# Shaping a nanobody against a Knr4/Smi1-like protein

A phenylalanine stands beside a proline on a target loop, offering a nonpolar foothold in a site rich in acidic side chains. The target is a Knr4/Smi1-like domain-containing protein from Bacillota, and the binder is a 112-residue nanobody. All structures and binding outcomes here are computed predictions, not measurements.

Target sequence: MSKIVTWKNSNGKLLGNEIVDAEKQLNVKFPQDYIEVVSENDGGYPHPNKFKFNDKEEVFNNLISFKEDDYSNIFEVLEDVFDRIVKGVIPIAEDPFGNLICFDFRDKKVPNVIFWNHEVADKDSEKSILFICETFTELLNMLY

Starting nanobody: EVQLVESGGGLVQAGGSLRLSCVASGILKSDSLQAWYRQPPGNERDWVATIKREPIFYADSVKGRFTVSRDNAKNTLYLQMNSLEPEDTATYYCWDRSQNIWGQGTLVTVSS

Computed backbone of the complex, before any changes:
Amino acid sequence: MSKIVTWKNSNGKLLGNEIVDAEKQLNVKFPQDYIEVVSENDGGYPHPNKFKFNDKEEVFNNLISFKEDDYSNIFEVLEDVFDRIVKGVIPIAEDPFGNLICFDFRDKKVPNVIFWNHEVADKDSEKSILFICETFTELLNMLY
Amino acid sequence: EVQLVESGGGLVQAGGSLRLSCVASGILKSDSLQAWYRQPPGNERDWVATIKREPIFYADSVKGRFTVSRDNAKNTLYLQMNSLEPEDTATYYCWDRSQNIWGQGTLVTVSS
């Protein structure tokens, strides 16, 4: 059973080639379930927005945007974290604490969903990555 | 090289107030994600509050008592702390995501 997620404060529907252009620049193919959500709710804030993994409660604050004029667009976020994030790990959402929820494309074309801990990444980029779940839809079904 | 410097910490009686400042010594990205953290003695660093452009987010333990504000013209992030409790005793740090820099911290001690 899918959990209903309400998206608020989004930039609305993406009308151009923003996702395709980002895929080309990042050399990845985003999963279709993610594309369907983000293309309608760019930069949106989900409600409910909490999830649990590794016996900890975390927050899905907002989707990272594909719009150039959004302060949390994917390229601004990547520029902020470029020197600490492992290649092949692509941000898709952020929490309030400065951490990221990412697709992990390392050694695979279909990514799983991971948590990137910004405090750990300063010291050990590989330990900064924790597995959350297999798919974006699975992540949304975890929200409460 | 940008540096963050916190100030305004000190000793205060329970129920009192303090205002912390975090001043940047250089140019930061406008509306960068910035946060206050605190580290109680002998414990791990805890998140306190985050400001981007909008909205501002607070830890449950400080909601209604602490207020974050920012003056971009002065490159200063503020933390107004009201109704202080002994459990608020900690070294308070500011952090800027765009530069990934932390201040040196300012100690707040709340006595009973």

Numbering runs sequentially along each chain, without an antibody scheme. Initially, the binder's Tyr37, Trp47, Thr50, Phe57 and Trp95 gather around target Pro96, Phe97 and Gly98, while its Lys29, Lys52 and Arg97 pair with target carboxylates. Each candidate is compared with the parent sequence, the best design so far, and only improvements carry forward.

## 1. D31E+K52R+R53E

With D31E+K52R+R53E in place, the binder is predicted to outperform the starting sequence. In CDR1, Glu31 rests against target Tyr71, which aspartate only grazed. In CDR2, Arg52 keeps the salt bridge to target Glu94 but loses the hydrogen bond to Ser72, while Glu53 still touches target Tyr71 without bonding to it. The changes carry forward together, their separate contributions unknown.

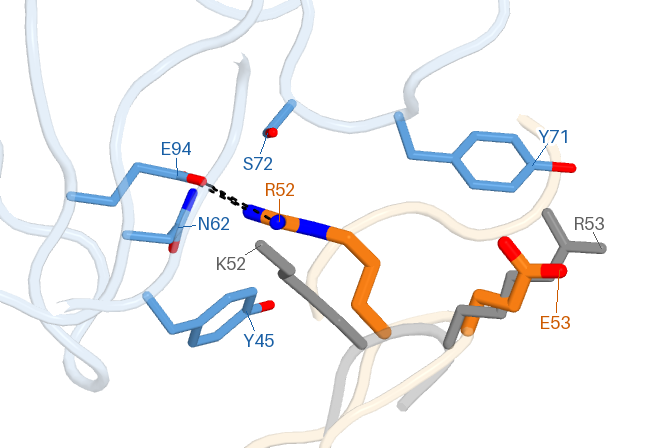
K52R and R53E near target Tyr71, Ser72 and Glu94, with old side chains gray, new ones orange and target residues blue. The close-ups each come from a single predicted structure, whose polar contacts are dashed; the discussion ignores those that don't recur across predictions.

## 2. F57Y+N100E

For F57Y+N100E, the computed verdict is strongly unfavorable. In the parent sequence, CDR2's Phe57 lies against target Asn61 and Pro96, and CDR3's Asn100 engages target Arg84 and Asp122. The candidate cannot be placed reliably, so no contacts tell us which change is responsible.

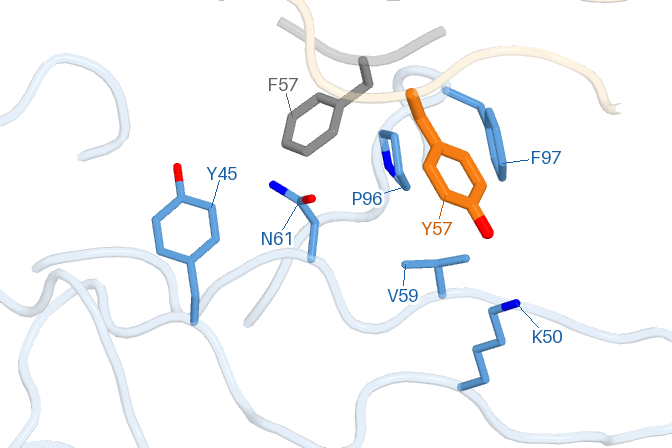
F57Y near target Tyr45, Asn61, Pro96 and Phe97.

## 3. E53G

The thing to know about E53G is that it leaves predicted binding about the same. Removing this CDR2 side chain gives up most of its contact with target Tyr71, and binder Pro55 and Phe57 slip off target Tyr45 and Pro96, respectively. The glutamate seems dispensable, but stays for now.

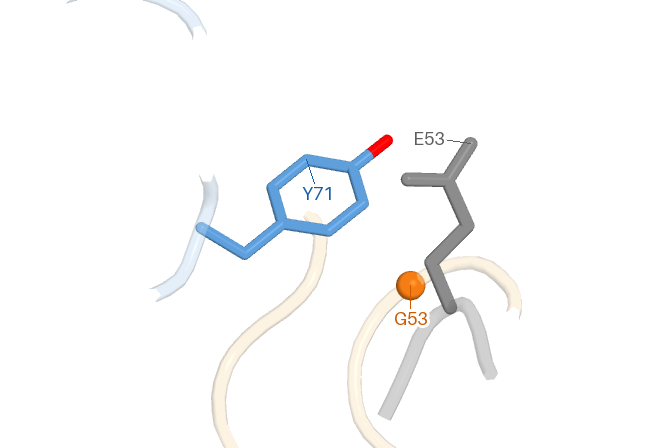
E53G beside target Tyr71.

## 4. K29N

Our model estimates that K29N diminishes binding. CDR1's Lys29 forms salt bridges with Glu76 and Asp80 on a target helix, whereas asparagine finds no lasting partner, presumably lacking the reach and charge.

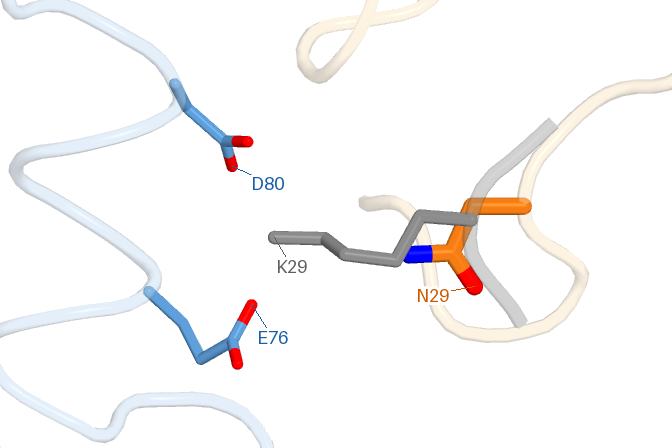
K29N opposite target Glu76 and Asp80.

## 5. L33F

If the binder takes L33F, it is expected to bind much more strongly. Leucine at this CDR1 position only brushes target Glu94, but phenylalanine settles against target Gly98, and binder Arg52 gains contact with target Ser72. Glycine leaves its backbone accessible, which probably suits a flat ring. Phe33 joins the parent sequence.

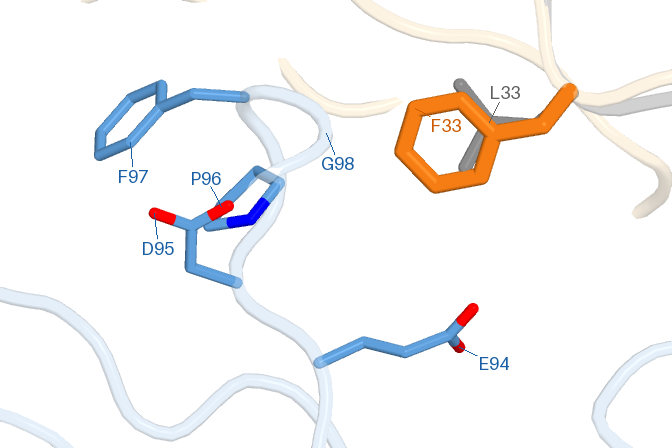
L33F beside the target stretch from Glu94 to Gly98.

## 6. S30P+F57Y+S98A

Carrying S30P+F57Y+S98A, the binder is predicted to underperform the parent sequence. Its Tyr57 adds hydrogen bonds to target Tyr45 and Asn61, while its Arg52 leaves target Tyr71 and Ser72 for Asn62. Binder positions 30 and 98 remain peripheral. Proline might constrain CDR1, but the contacts identify no clear cause.

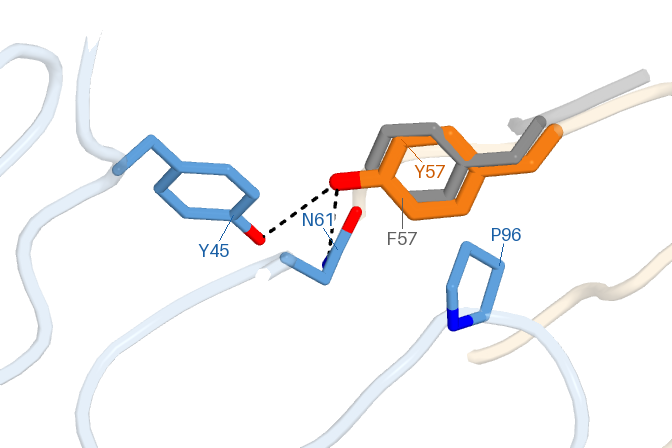
F57Y among target Tyr45, Asn61 and Pro96.

## 7. R52K

Looking at R52K, the modelled verdict is neutral. Lysine preserves the salt bridge to target Glu94 and trades contact with target Tyr71 and Ser72 for hydrogen bonds to Tyr45 and Asn62. CDR1 contacts also shift, with Lys29 losing target Glu76 and gaining the Glu79 backbone. Either positive side chain appears to serve at 52, and arginine stays.

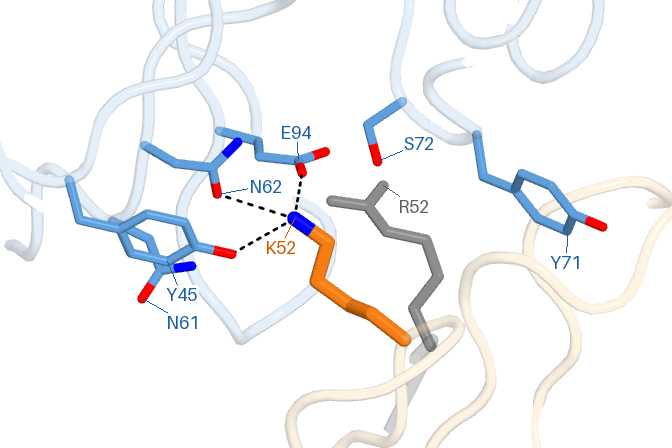
R52K near target Tyr45, Asn62, Ser72 and Glu94.

## 8. F33Y+R52E+E53Q

The point about F33Y+R52E+E53Q is that it weakens the predicted interaction. Binder Tyr33 gains hydrogen bonds to the target backbone at Asp95, Pro96 and Gly98, and binder Gln53 stays against target Tyr71. Binder Glu52 bonds to target Ser72 but puts negative charge beside Glu94, its former salt-bridge partner. Repulsion is a plausible cause, though not isolated here.

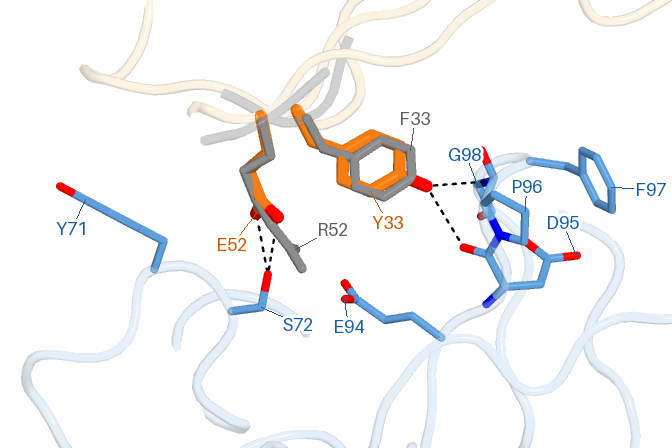
F33Y and R52E near target Ser72, Glu94 and Gly98.

## 9. K29Y+S98N

The model estimates that K29Y+S98N sharply reduces binding. Binder Tyr29 forfeits the salt bridges to target Glu76 and Asp80. New hydrogen bonds, from CDR3's Asn98 to target Asp80 and from binder Glu53 to target Tyr71, do not compensate. Given K29N, losing lysine probably explains at least part of the drop.

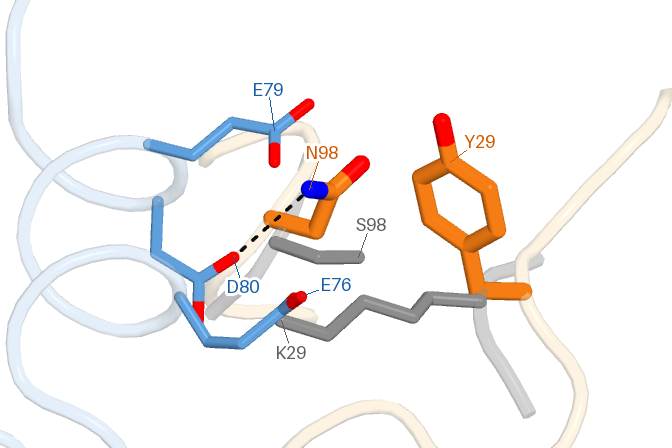
K29Y and S98N near target Glu76, Glu79 and Asp80.

## 10. E31N

Changed by E31N, the binder is expected to hold the target about as strongly. Its Asn31 keeps contact with target Tyr71 and adds a hydrogen bond, which may merely replace one to water. Glu31 remains in the parent sequence.

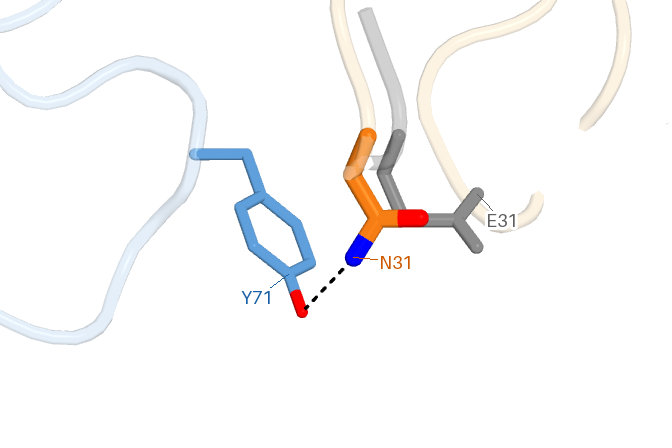
E31N beside target Tyr71.

## 11. E53G+P55E

With E53G+P55E in place, the binder is predicted to beat the parent sequence. In CDR2, Glu55 hydrogen-bonds to target Tyr45, which proline scarcely reached, while Gly53 largely releases target Tyr71. Binder Arg52 now hydrogen-bonds to target Tyr45, Asn62 and Ser72. Since E53G alone was neutral earlier, the gain probably comes from Glu55 or from the pair loosening the loop. Both carry forward.

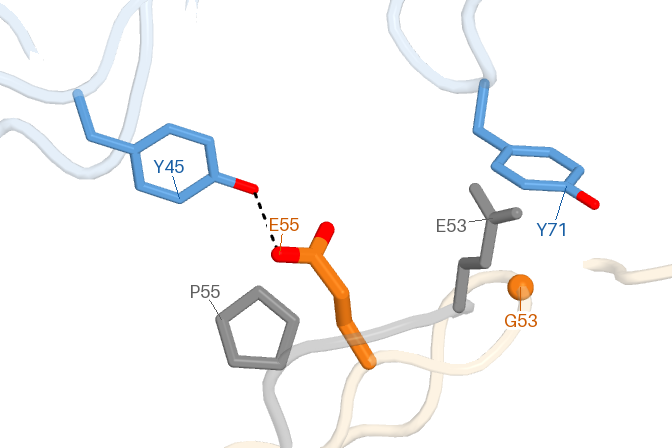
P55E and E53G near target Tyr45 and Tyr71.

## 12. T50F+S98Y+N100D

For T50F+S98Y+N100D, the predicted verdict is heavily unfavorable. Phenylalanine removes the hydroxyl of CDR2's Thr50, a residue that hydrogen-bonds to the target's Pro96 backbone, while CDR3 gains bulk and charge. No dependable binding geometry emerges, so the loss cannot be apportioned.

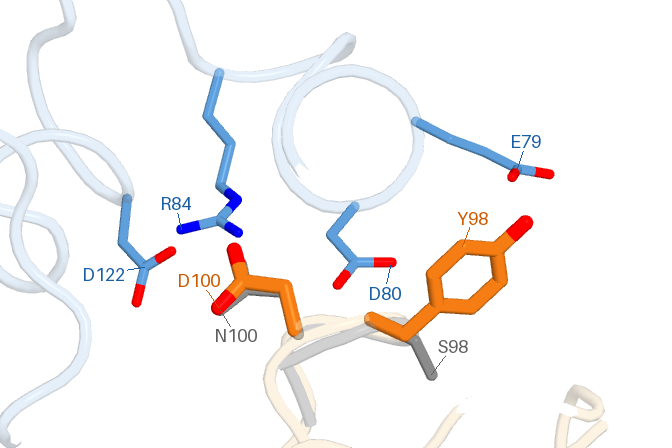
N100D and S98Y, laid onto the earlier design's pose, near target Asp80, Arg84 and Asp122.

## 13. T50W

What matters about T50W is that it greatly weakens the modelled interaction. This change alone leaves the binder without a credible placement. Threonine sits close enough to bond to the target's Pro96 backbone, so an indole probably has too little room.

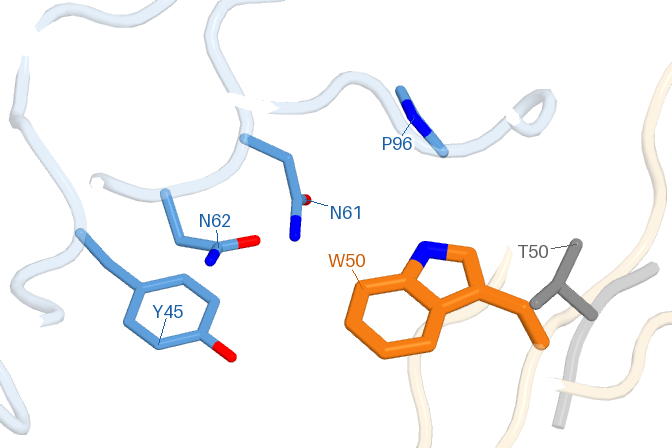
T50W near target Tyr45, Asn61, Asn62 and Pro96.

## 14. G53R+R97V

Our model estimates that G53R+R97V severely diminishes binding. CDR3's Arg97 bridges target Asp80 and Glu94, which short, uncharged valine cannot do. Binder position 53 held arginine at the start, making R97V the likelier cause, although the complex is too uncertain to inspect.

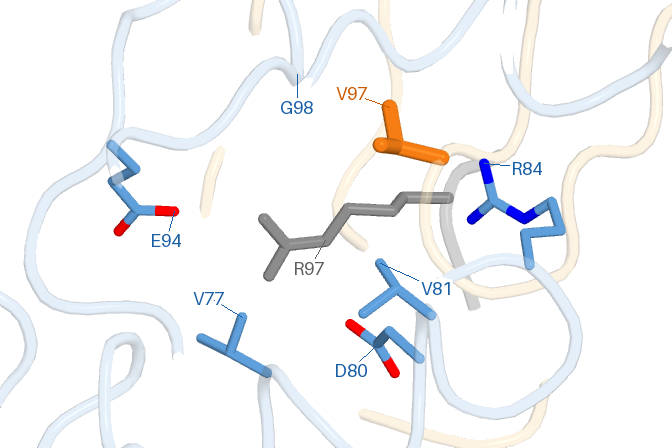
R97V, laid onto the earlier design's pose, near target Asp80, Val81 and Glu94.

## 15. L28I+E31N+F57Y

If the binder takes L28I+E31N+F57Y, its expected affinity is about unchanged. Its residue 28 stays off the interface, Asn31 hydrogen-bonds to target Tyr71, and its Tyr57 bonds to target Tyr45 and Asn61. Binder Lys29 and Arg52 lose hydrogen bonds meanwhile, perhaps cancelling those gains. The parent sequence stands.

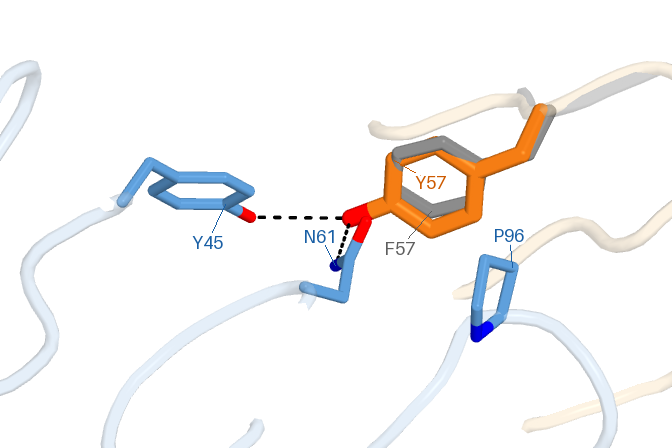
F57Y beside target Tyr45, Asn61 and Pro96.

## 16. G53D+S98T

With G53D+S98T, the binder is predicted to fall far behind the parent sequence. Its Thr98 gains a hydrogen bond to target Asp80, while its Asp53 finds no steady partner. Binder Lys29 loses its bond to the target's Glu76 backbone, and binder Arg52 its bond to target Ser72. These modest shifts do not explain so large a drop.

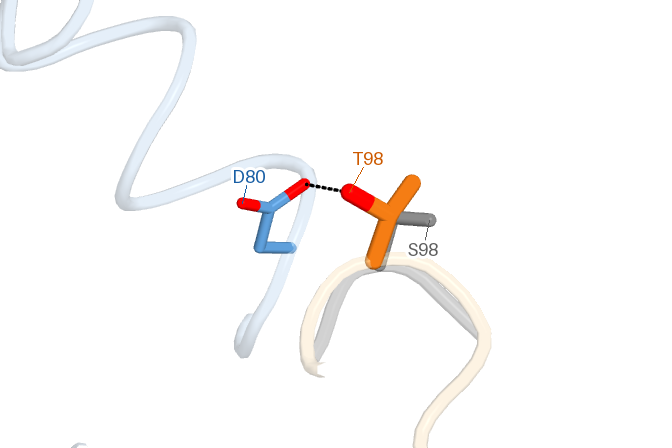
S98T beside target Asp80.

## 17. N100D

Looking at N100D, the computed verdict is neutral. Binder Asp100 gains a salt bridge to target Arg84, but the hydrogen bond to target Asp122 gives way to a close approach of like charges. Attraction and repulsion may balance, even with binder Arg97 adding contacts to target Val81 and Arg84. Asn100 stays.

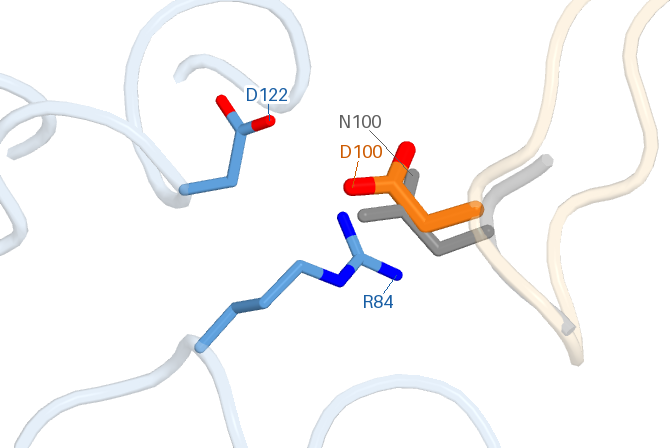
N100D near target Arg84 and Asp122.

## 18. F33L

The thing to know about F33L is that it greatly weakens predicted binding. The binder's Phe33 now covers target Phe97 and Gly98, whereas leucine makes no persistent contact, and binder Lys29 loses its bond to the target's Glu76 backbone. The reversal supports the ring's value in this later background too.

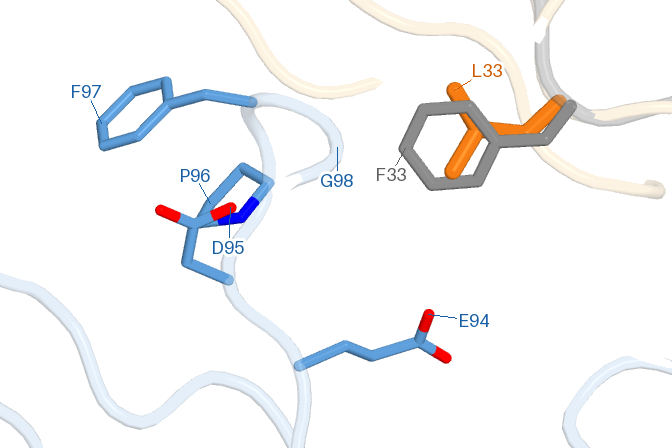
F33L beside target Glu94, Phe97 and Gly98.

## What this target wants

The best design is candidate 11, carrying D31E+L33F+K52R+R53G+P55E relative to the start. It is predicted to bind far better than the starting nanobody, with a confidently modelled interface.

Final nanobody: EVQLVESGGGLVQAGGSLRLSCVASGILKSESFQAWYRQPPGNERDWVATIRGEEIFYADSVKGRFTVSRDNAKNTLYLQMNSLEPEDTATYYCWDRSQNIWGQGTLVTVSS

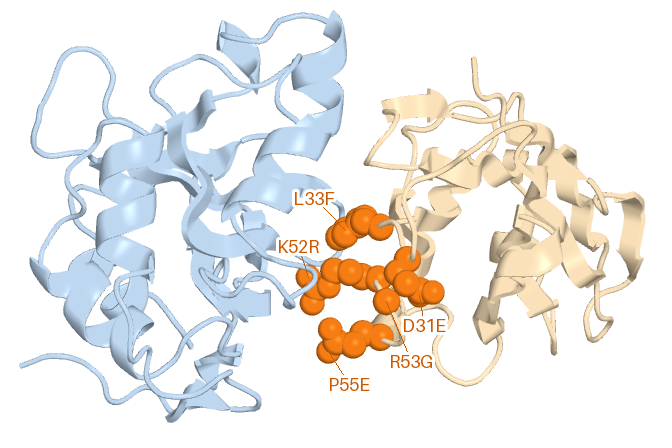
The final complex, with the target pale blue, the binder pale orange and side chains that differ from the start as orange spheres.

The predictions favor aromatic side chains around target Pro96, Phe97 and Gly98, with binder Phe33 the best-supported gain. The binder's Tyr37, Trp47, Phe57, Trp95 and Trp102 extend this surface, which also meets target His118, and its Arg45 pairs with target Glu119. Of these binder residues, only Phe57 is ever varied.

They also favor long, positive side chains facing target Glu76, Asp80 and Glu94: lysine at binder position 29, arginine or lysine at 52, and probably arginine at 97. In CDR2, they prefer compact Thr50 and the pairing of Gly53 with Glu55. Binder position 31 tolerates asparagine, and 100 tolerates aspartate.

On this computed evidence, avoid bulky rings at binder position 50, leucine at 33, and removing or reversing those positive charges. Ser98 is safest kept, although its replacements appear only alongside other changes. An added hydrogen bond is no assurance of better predicted binding, so preserve the aromatic fit and charge pairing first.